# Side-chain replacements in a minibinder against a bacterial ester cyclase

The target is a bacterial ester cyclase.

Target sequence: MTNSEVSDQILKDFNSANWDGWKSAIADNAKMEDMATGQVAEGADACLAYAQQWKSMYPDMIGTLNNRIESGNTLVEECTWVGTNTGEIPMPDGSKIPATGKSVTVNNVLIFTFENGKMTSFKNYLDMMSMMGQLGLAG

Starting minibinder: AQELLDEAEEVLDLLAEAARRNRPQRRRYLYLFDVARALRRRFKRLVDEGAPPDEIASARKILRIAIRSSRNTIPAGS

Predicted structure:
Amino acid sequence: MTNSEVSDQILKDFNSANWDGWKSAIADNAKMEDMATGQVAEGADACLAYAQQWKSMYPDMIGTLNNRIESGNTLVEECTWVGTNTGEIPMPDGSKIPATGKSVTVNNVLIFTFENGKMTSFKNYLDMMSMMGQLGLAG
Amino acid sequence: AQELLDEAEEVLDLLAEAARRNRPQRRRYLYLFDVARALRRRFKRLVDEGAPPDEIASARKILRIAIRSSRNTIPAGS
């Protein structure tokens, strides 16, 4: 499979909450960075927990790939995410904001790197202030 | 309401200082700063406009959560 085909499967598995499939595409020592919140996950289990955190907040969340640029082992992907916030929102200290019941449509950019057909890192550039506005938490 | 607004402003100052002093954690502190600032603005607007009491109470609770999370995340010179 090409890196683009692996990335397509990662998105499909996230959308369907197929966590075994999702994790199988992730290197054991993979690293994730959330560039909006500063959260860092190191190792495949922590990367999976990060993905599951989003589904916990938005169980119906679906991502759609809008654009992909591939250069060597790097993919840059523009995605749109739609979901309804029916789960609690975790804060960095473990406290939680109650679910808002609001639906969001947000865009991000994901930058992936691959080795041997597995994702070794990803960075998530998310429009967090747009999300907060749609949740009724800003402005 | 003014006491909570003042407390939020104090936390915003602490977060800005923490972001300047701690480069590895800077993005986390700036995130908390943006969140607390947005929630403070919303709470103040709802109070100033005389919004329904339930809406003000919800905004107050959420702002308190953000303040507490920020204080718990900042290494308090301690």

All structures and effects on binding described here are computed, not measured.

## Contacts with the target's methionines and loops

The first variant combines Val35Met and Thr73Lys in the binder, and is predicted to diminish binding greatly. Val35 lies against the target's Met132, and the longer methionine also reaches its Met91. Lys73 settles against target Pro92 and Asp93, which threonine only grazes. The added contact may amount to crowding, but neither replacement can be blamed individually. The starting design remains the parent, the best design so far.

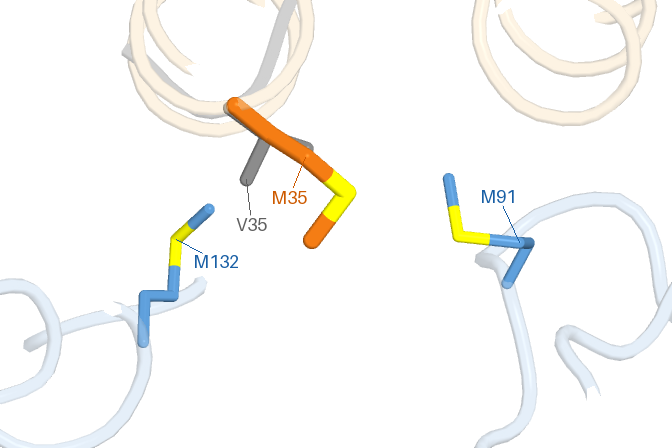
Val35Met beside target Met91 and Met132, with the old side chain gray, the new one orange and target residues blue. Dashes in these pictures mark polar contacts in a single prediction; the text follows the consensus of the predictions, so the two can differ.

With Arg27Thr and Ser69His, the modelled interaction gets much weaker. In the parent, Arg27 hydrogen-bonds to the backbone of target Met35, and Ser69 to target Asp93. The variant cannot be placed reliably on the target, so the loss of these bonds is only a plausible explanation.

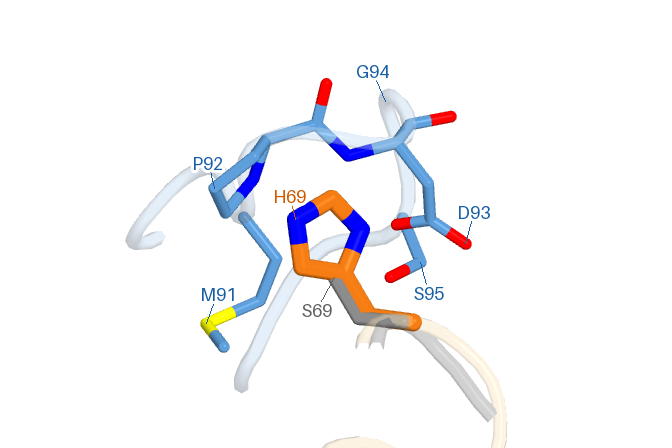
Ser69His, superimposed on the parent's pose, beside target residues Met91 to Ser95.

Arg42Asn is predicted to be deleterious. Asparagine preserves the hydrogen bond to the backbone of target Gly136 and the contact with Leu137, and adds contacts with Ala138 and Gly139. Binder Leu39 also gains contact with target Met132. These contacts do not explain the decline.

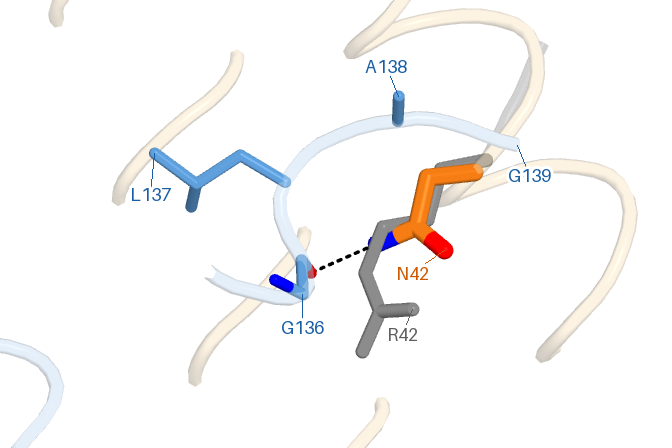
Arg42Asn with target Gly136, Leu137, Ala138 and Gly139.

Pairing Arg42His with Ala66Ser is predicted to diminish binding sharply. No dependable complex emerges. Histidine may be unable to reproduce arginine's bond to target Gly136, while serine would bring a hydroxyl near the nonpolar target Met91, which Ala66 just brushes. Either could be responsible.

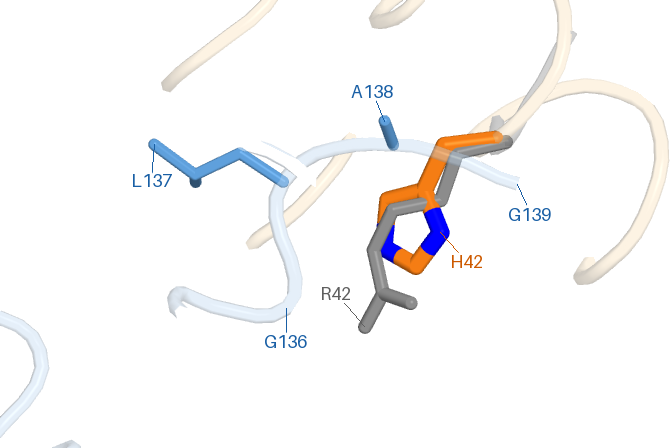
Arg42His, overlaid on the parent's pose, with target residues Gly136 to Gly139.

Leu39Phe is predicted to boost binding. Leucine touches only target Leu137, whereas phenylalanine also reaches Ile97 and Met132, suggesting that the larger ring better fills the hydrophobic space between them. Elsewhere, binder Arg28 gains contact with target Gly38, and Tyr31 with target Pro92, while Arg42 draws away from target Leu137 and Ile62 from target Ile97. This variant becomes the parent.

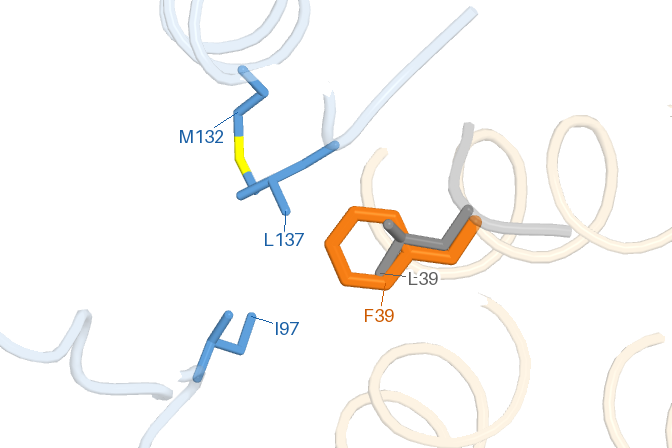
Leu39Phe among target Ile97, Met132 and Leu137.

## Polar contacts and the periphery

Together, Leu5Ile and Lys61Glu are predicted to be neutral. Position 5, in the binder's first helix, has no persistent contact with the target, and position 61 only skims target Pro98 with either side chain. Such a marginal contact seems indifferent even to charge reversal. Neither replacement is kept.

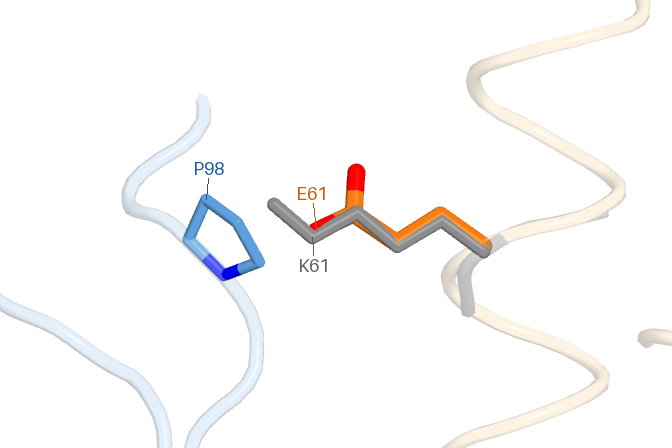
Lys61Glu near target Pro98.

The modelled interaction gets weaker with Arg45Asp. Arginine donates a hydrogen bond to the backbone of target Gly139, whereas aspartate scarcely reaches that residue. A short, negatively charged side chain cannot serve as the same donor, which probably explains the loss. Renewed contact between binder Arg42 and target Leu137 does not compensate.

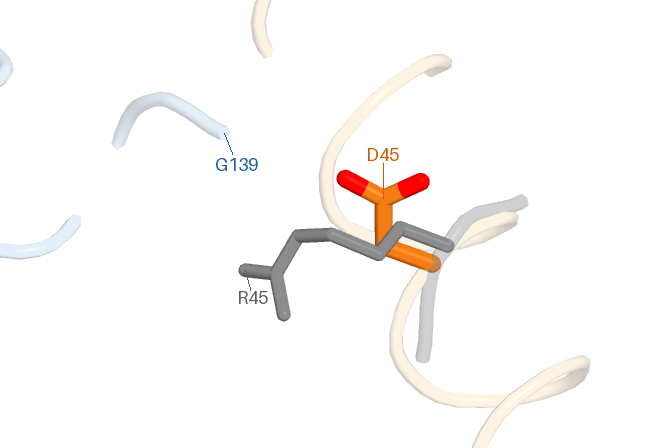
Arg45Asp beside target Gly139.

A variant carrying Arg28Asn and Ala66Leu is predicted to be strongly deleterious. In the parent, Arg28 hydrogen-bonds to the backbone of target Thr37 and rests against Gly38, Gln39 and Pro92, while Ala66 lightly touches target Met91. The variant's binding mode is uncertain. Asparagine may suit the first site poorly, or leucine may be too bulky for the second.

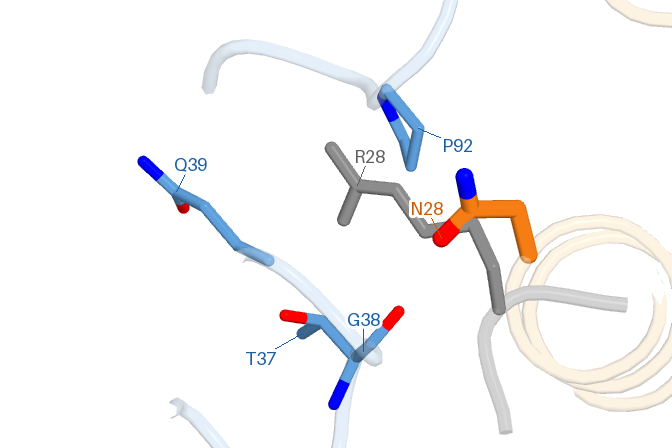
Arg28Asn with target Thr37, Gly38, Gln39 and Pro92.

Arg27His is predicted to diminish binding. The hydrogen bond to the backbone of target Met35 disappears, and close contact with Met35 and Gly38 gives way to a glancing approach along that loop, although binder Arg42 regains target Leu137. Histidine apparently lacks the reach and flexibility that arginine uses here.

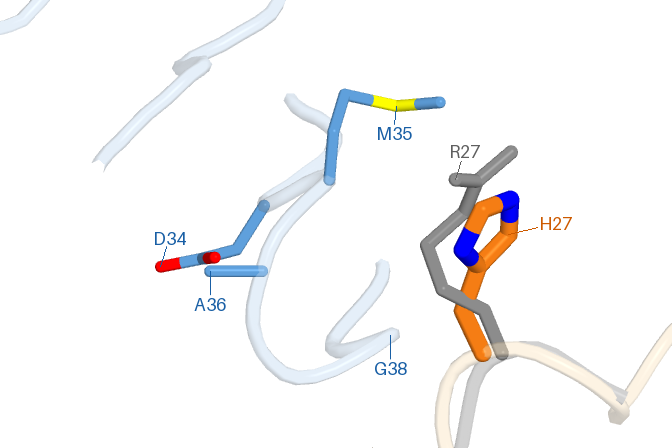
Arg27His with target Asp34, Met35, Ala36 and Gly38.

Glu9Ala and Asp13Ala leave the modelled interaction essentially unchanged. Both positions lie in the binder's first helix and make no lasting contact with the target before or after, so their negative charges appear to matter little to the interface. The parent is retained.

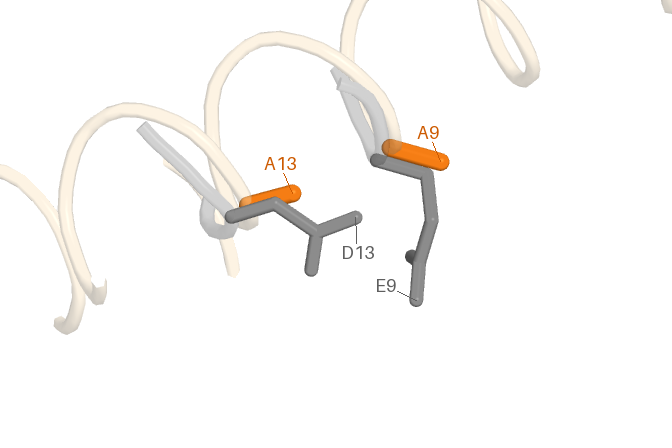
Glu9Ala and Asp13Ala, with no target residue near enough to be drawn.

For Ser69Phe, the prediction is a large loss of binding. Serine, in the binder's third helix, nestles against target Met91 and Asp93 and hydrogen-bonds to both the backbone and the side chain of Asp93. Phenylalanine has no hydroxyl and needs far more room. The variant has no trustworthy placement, just as when histidine occupied this position alongside Arg27Thr. Both results fit a need for a small polar residue.

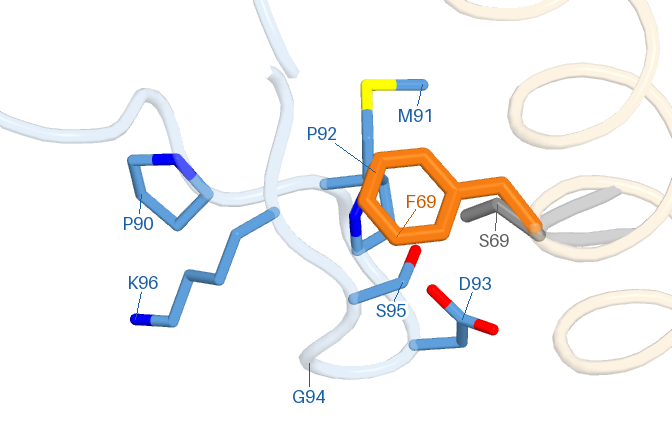
Ser69Phe, laid onto the parent's pose, against target residues Pro90 to Lys96.

Arg28Met is predicted to be neutral. Methionine keeps the contact with target Pro92 but gives up the hydrogen bond to Thr37 and the contacts with Gly38 and Gln39. This suggests that nonpolar contact with the proline ring is enough at this position, and that not every modelled hydrogen bond is needed. The parent stays as it is.

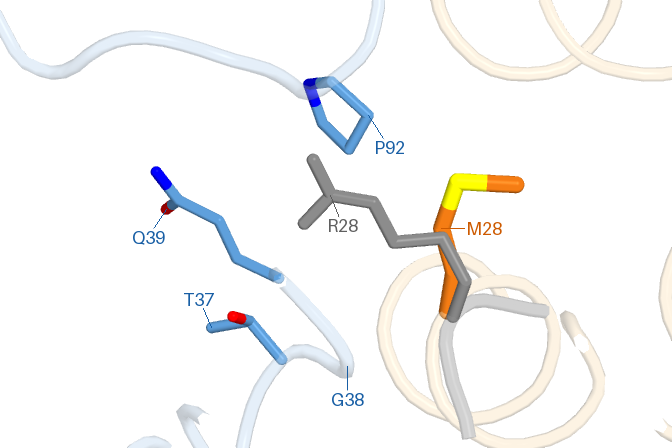
Arg28Met with target Thr37, Gly38, Gln39 and Pro92.

When Arg27Met is combined with Arg42Asn, the modelled interaction gets far weaker. Met27 still lies against target Met35 and Gly38 but cannot donate arginine's hydrogen bond. Asn42 touches target Ala138 and Gly139, this time without bonding to Gly136, and binder Arg45 loses its bond to target Gly139. Losing backbone bonds at two separate loops probably accounts for the decline, though each replacement's share is unresolved.

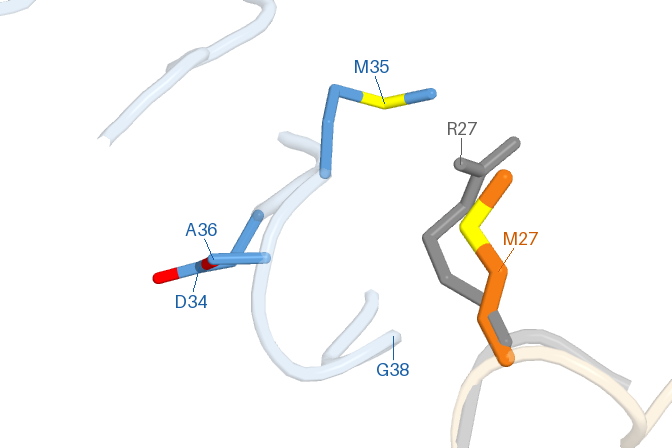
Arg27Met with target Asp34, Met35, Ala36 and Gly38.

Arg28Met together with Pro75Ala is predicted to be beneficial. Met28 again touches only target Pro92, while binder Arg42 regains target Leu137 and Tyr31 loses target Pro92. Since Arg28Met alone is neutral in the same parent, the gain points to Pro75Ala, by itself or in concert with Met28. Neither proline nor alanine makes stable contact with the target, so the effect is presumably indirect. Alanine, which has the backbone NH that proline lacks, may steady the end of the third helix. Both replacements pass into the new parent.

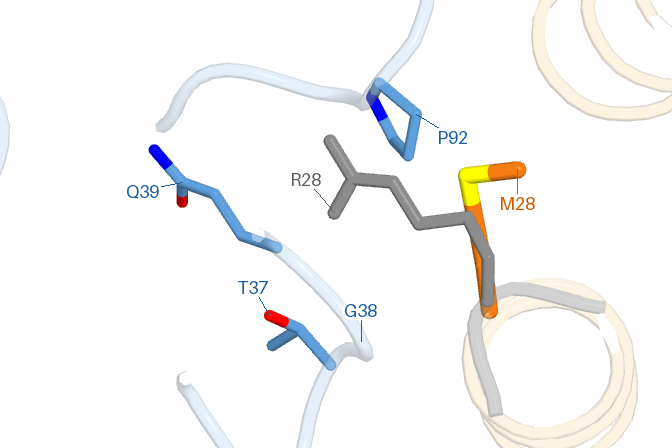
Arg28Met in the paired variant, with target Thr37, Gly38, Gln39 and Pro92.

## The patch around target Met91, Met129 and Met132

Arg21Lys with Val35Leu makes no appreciable difference to predicted binding. Binder position 21 stays clear of sustained contact. In this parent, Val35 only grazes target Met91 and Met129, whereas leucine meets both and Met132 as well. Binder Tyr31 and Ile62 also recover target Pro92 and Ile97, respectively. The extra contact brings no evident advantage, and the pair is not adopted.

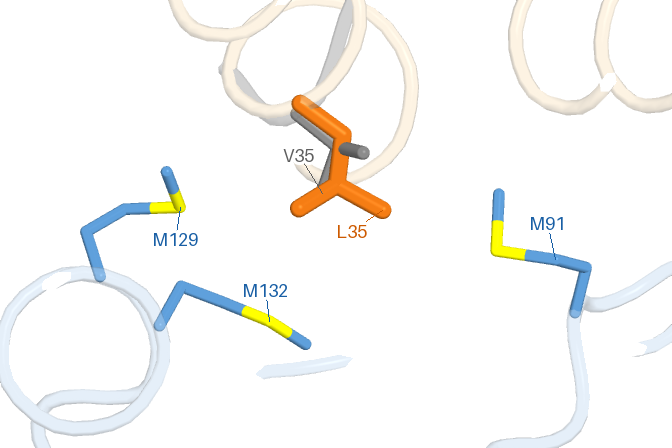
Val35Leu among target Met91, Met129 and Met132.

Val35Ala is predicted to be neutral. Despite its size, alanine touches target Met132. Binder Tyr31 gains target Pro92 and Met132, and Ile62 gains target Ile97, while binder Asp34 loses target Met129. The flexible methionines may adjust around a smaller residue. The parent keeps its valine.

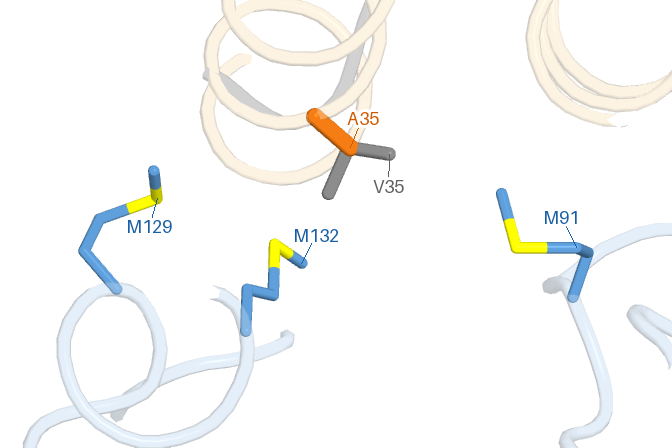
Val35Ala among target Met91, Met129 and Met132.

With Val35Leu and Arg64Glu, the modelled interaction is about as strong as the parent's. Leucine again meets target Met91, Met129 and Met132, and binder Tyr31 regains target Pro92. Position 64 has no consistent target contact with either charge. The result supports a tolerance for modest changes of size at position 35, and neither replacement is carried forward.

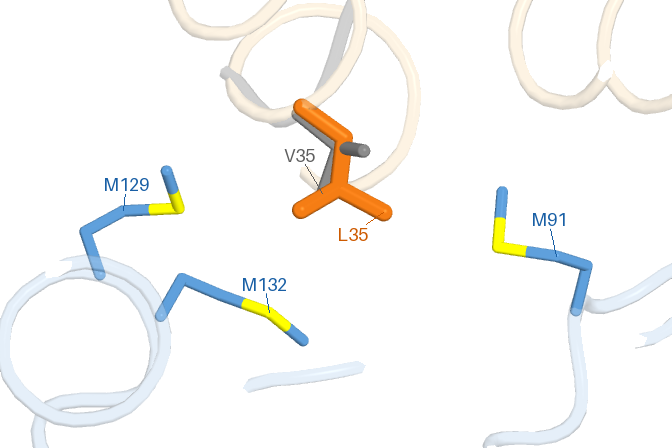
Val35Leu, from the variant with Arg64Glu, beside target Met91, Met129 and Met132.

## The interface as a whole

The best design carries Arg28Met, Leu39Phe and Pro75Ala. It is predicted to bind far better than the starting design, and its interface is modelled with confidence.

Final minibinder: AQELLDEAEEVLDLLAEAARRNRPQRRMYLYLFDVARAFRRRFKRLVDEGAPPDEIASARKILRIAIRSSRNTIAAGS

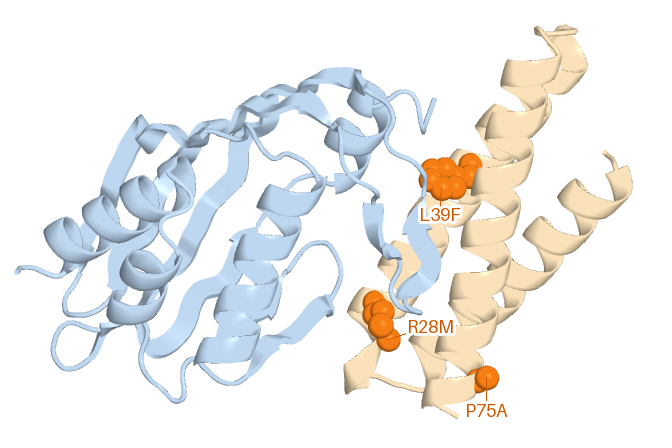
The whole final complex, with the target pale blue, the binder pale orange and the side chains that differ from the start as orange spheres.

The predictions favor a binder whose second and third helices present a hydrophobic face flanked by hydrogen bonds to the target's loops. At binder position 39, they prefer phenylalanine to leucine against target Ile97 and Leu137, a surface also covered by binder Ile62 and Ile65. Binder Met28 and Leu32 meet target Pro92, while binder Tyr31 lies against target Thr37 and Met128, and binder Asp34 against target Met129.

Around this face, the favored residues are long hydrogen-bond donors: Arg27, Arg42 and Arg45 reach the target backbone at Met35, Gly136 and Gly139, respectively. The small, polar Ser69 engages target Asp93, as does Asn72, which no variant tests. Away from the contacts, alanine is preferred to proline at position 75, at least alongside Met28.

Binder position 35 accepts alanine, valine or leucine, although methionine remains in doubt, and the peripheral charge changes tried have little predicted effect. The predictions argue against shortening the three anchoring arginines or placing a bulky ring at position 69. They also caution against pursuing contact for its own sake, since several variants touch more of the target with no gain in computed binding.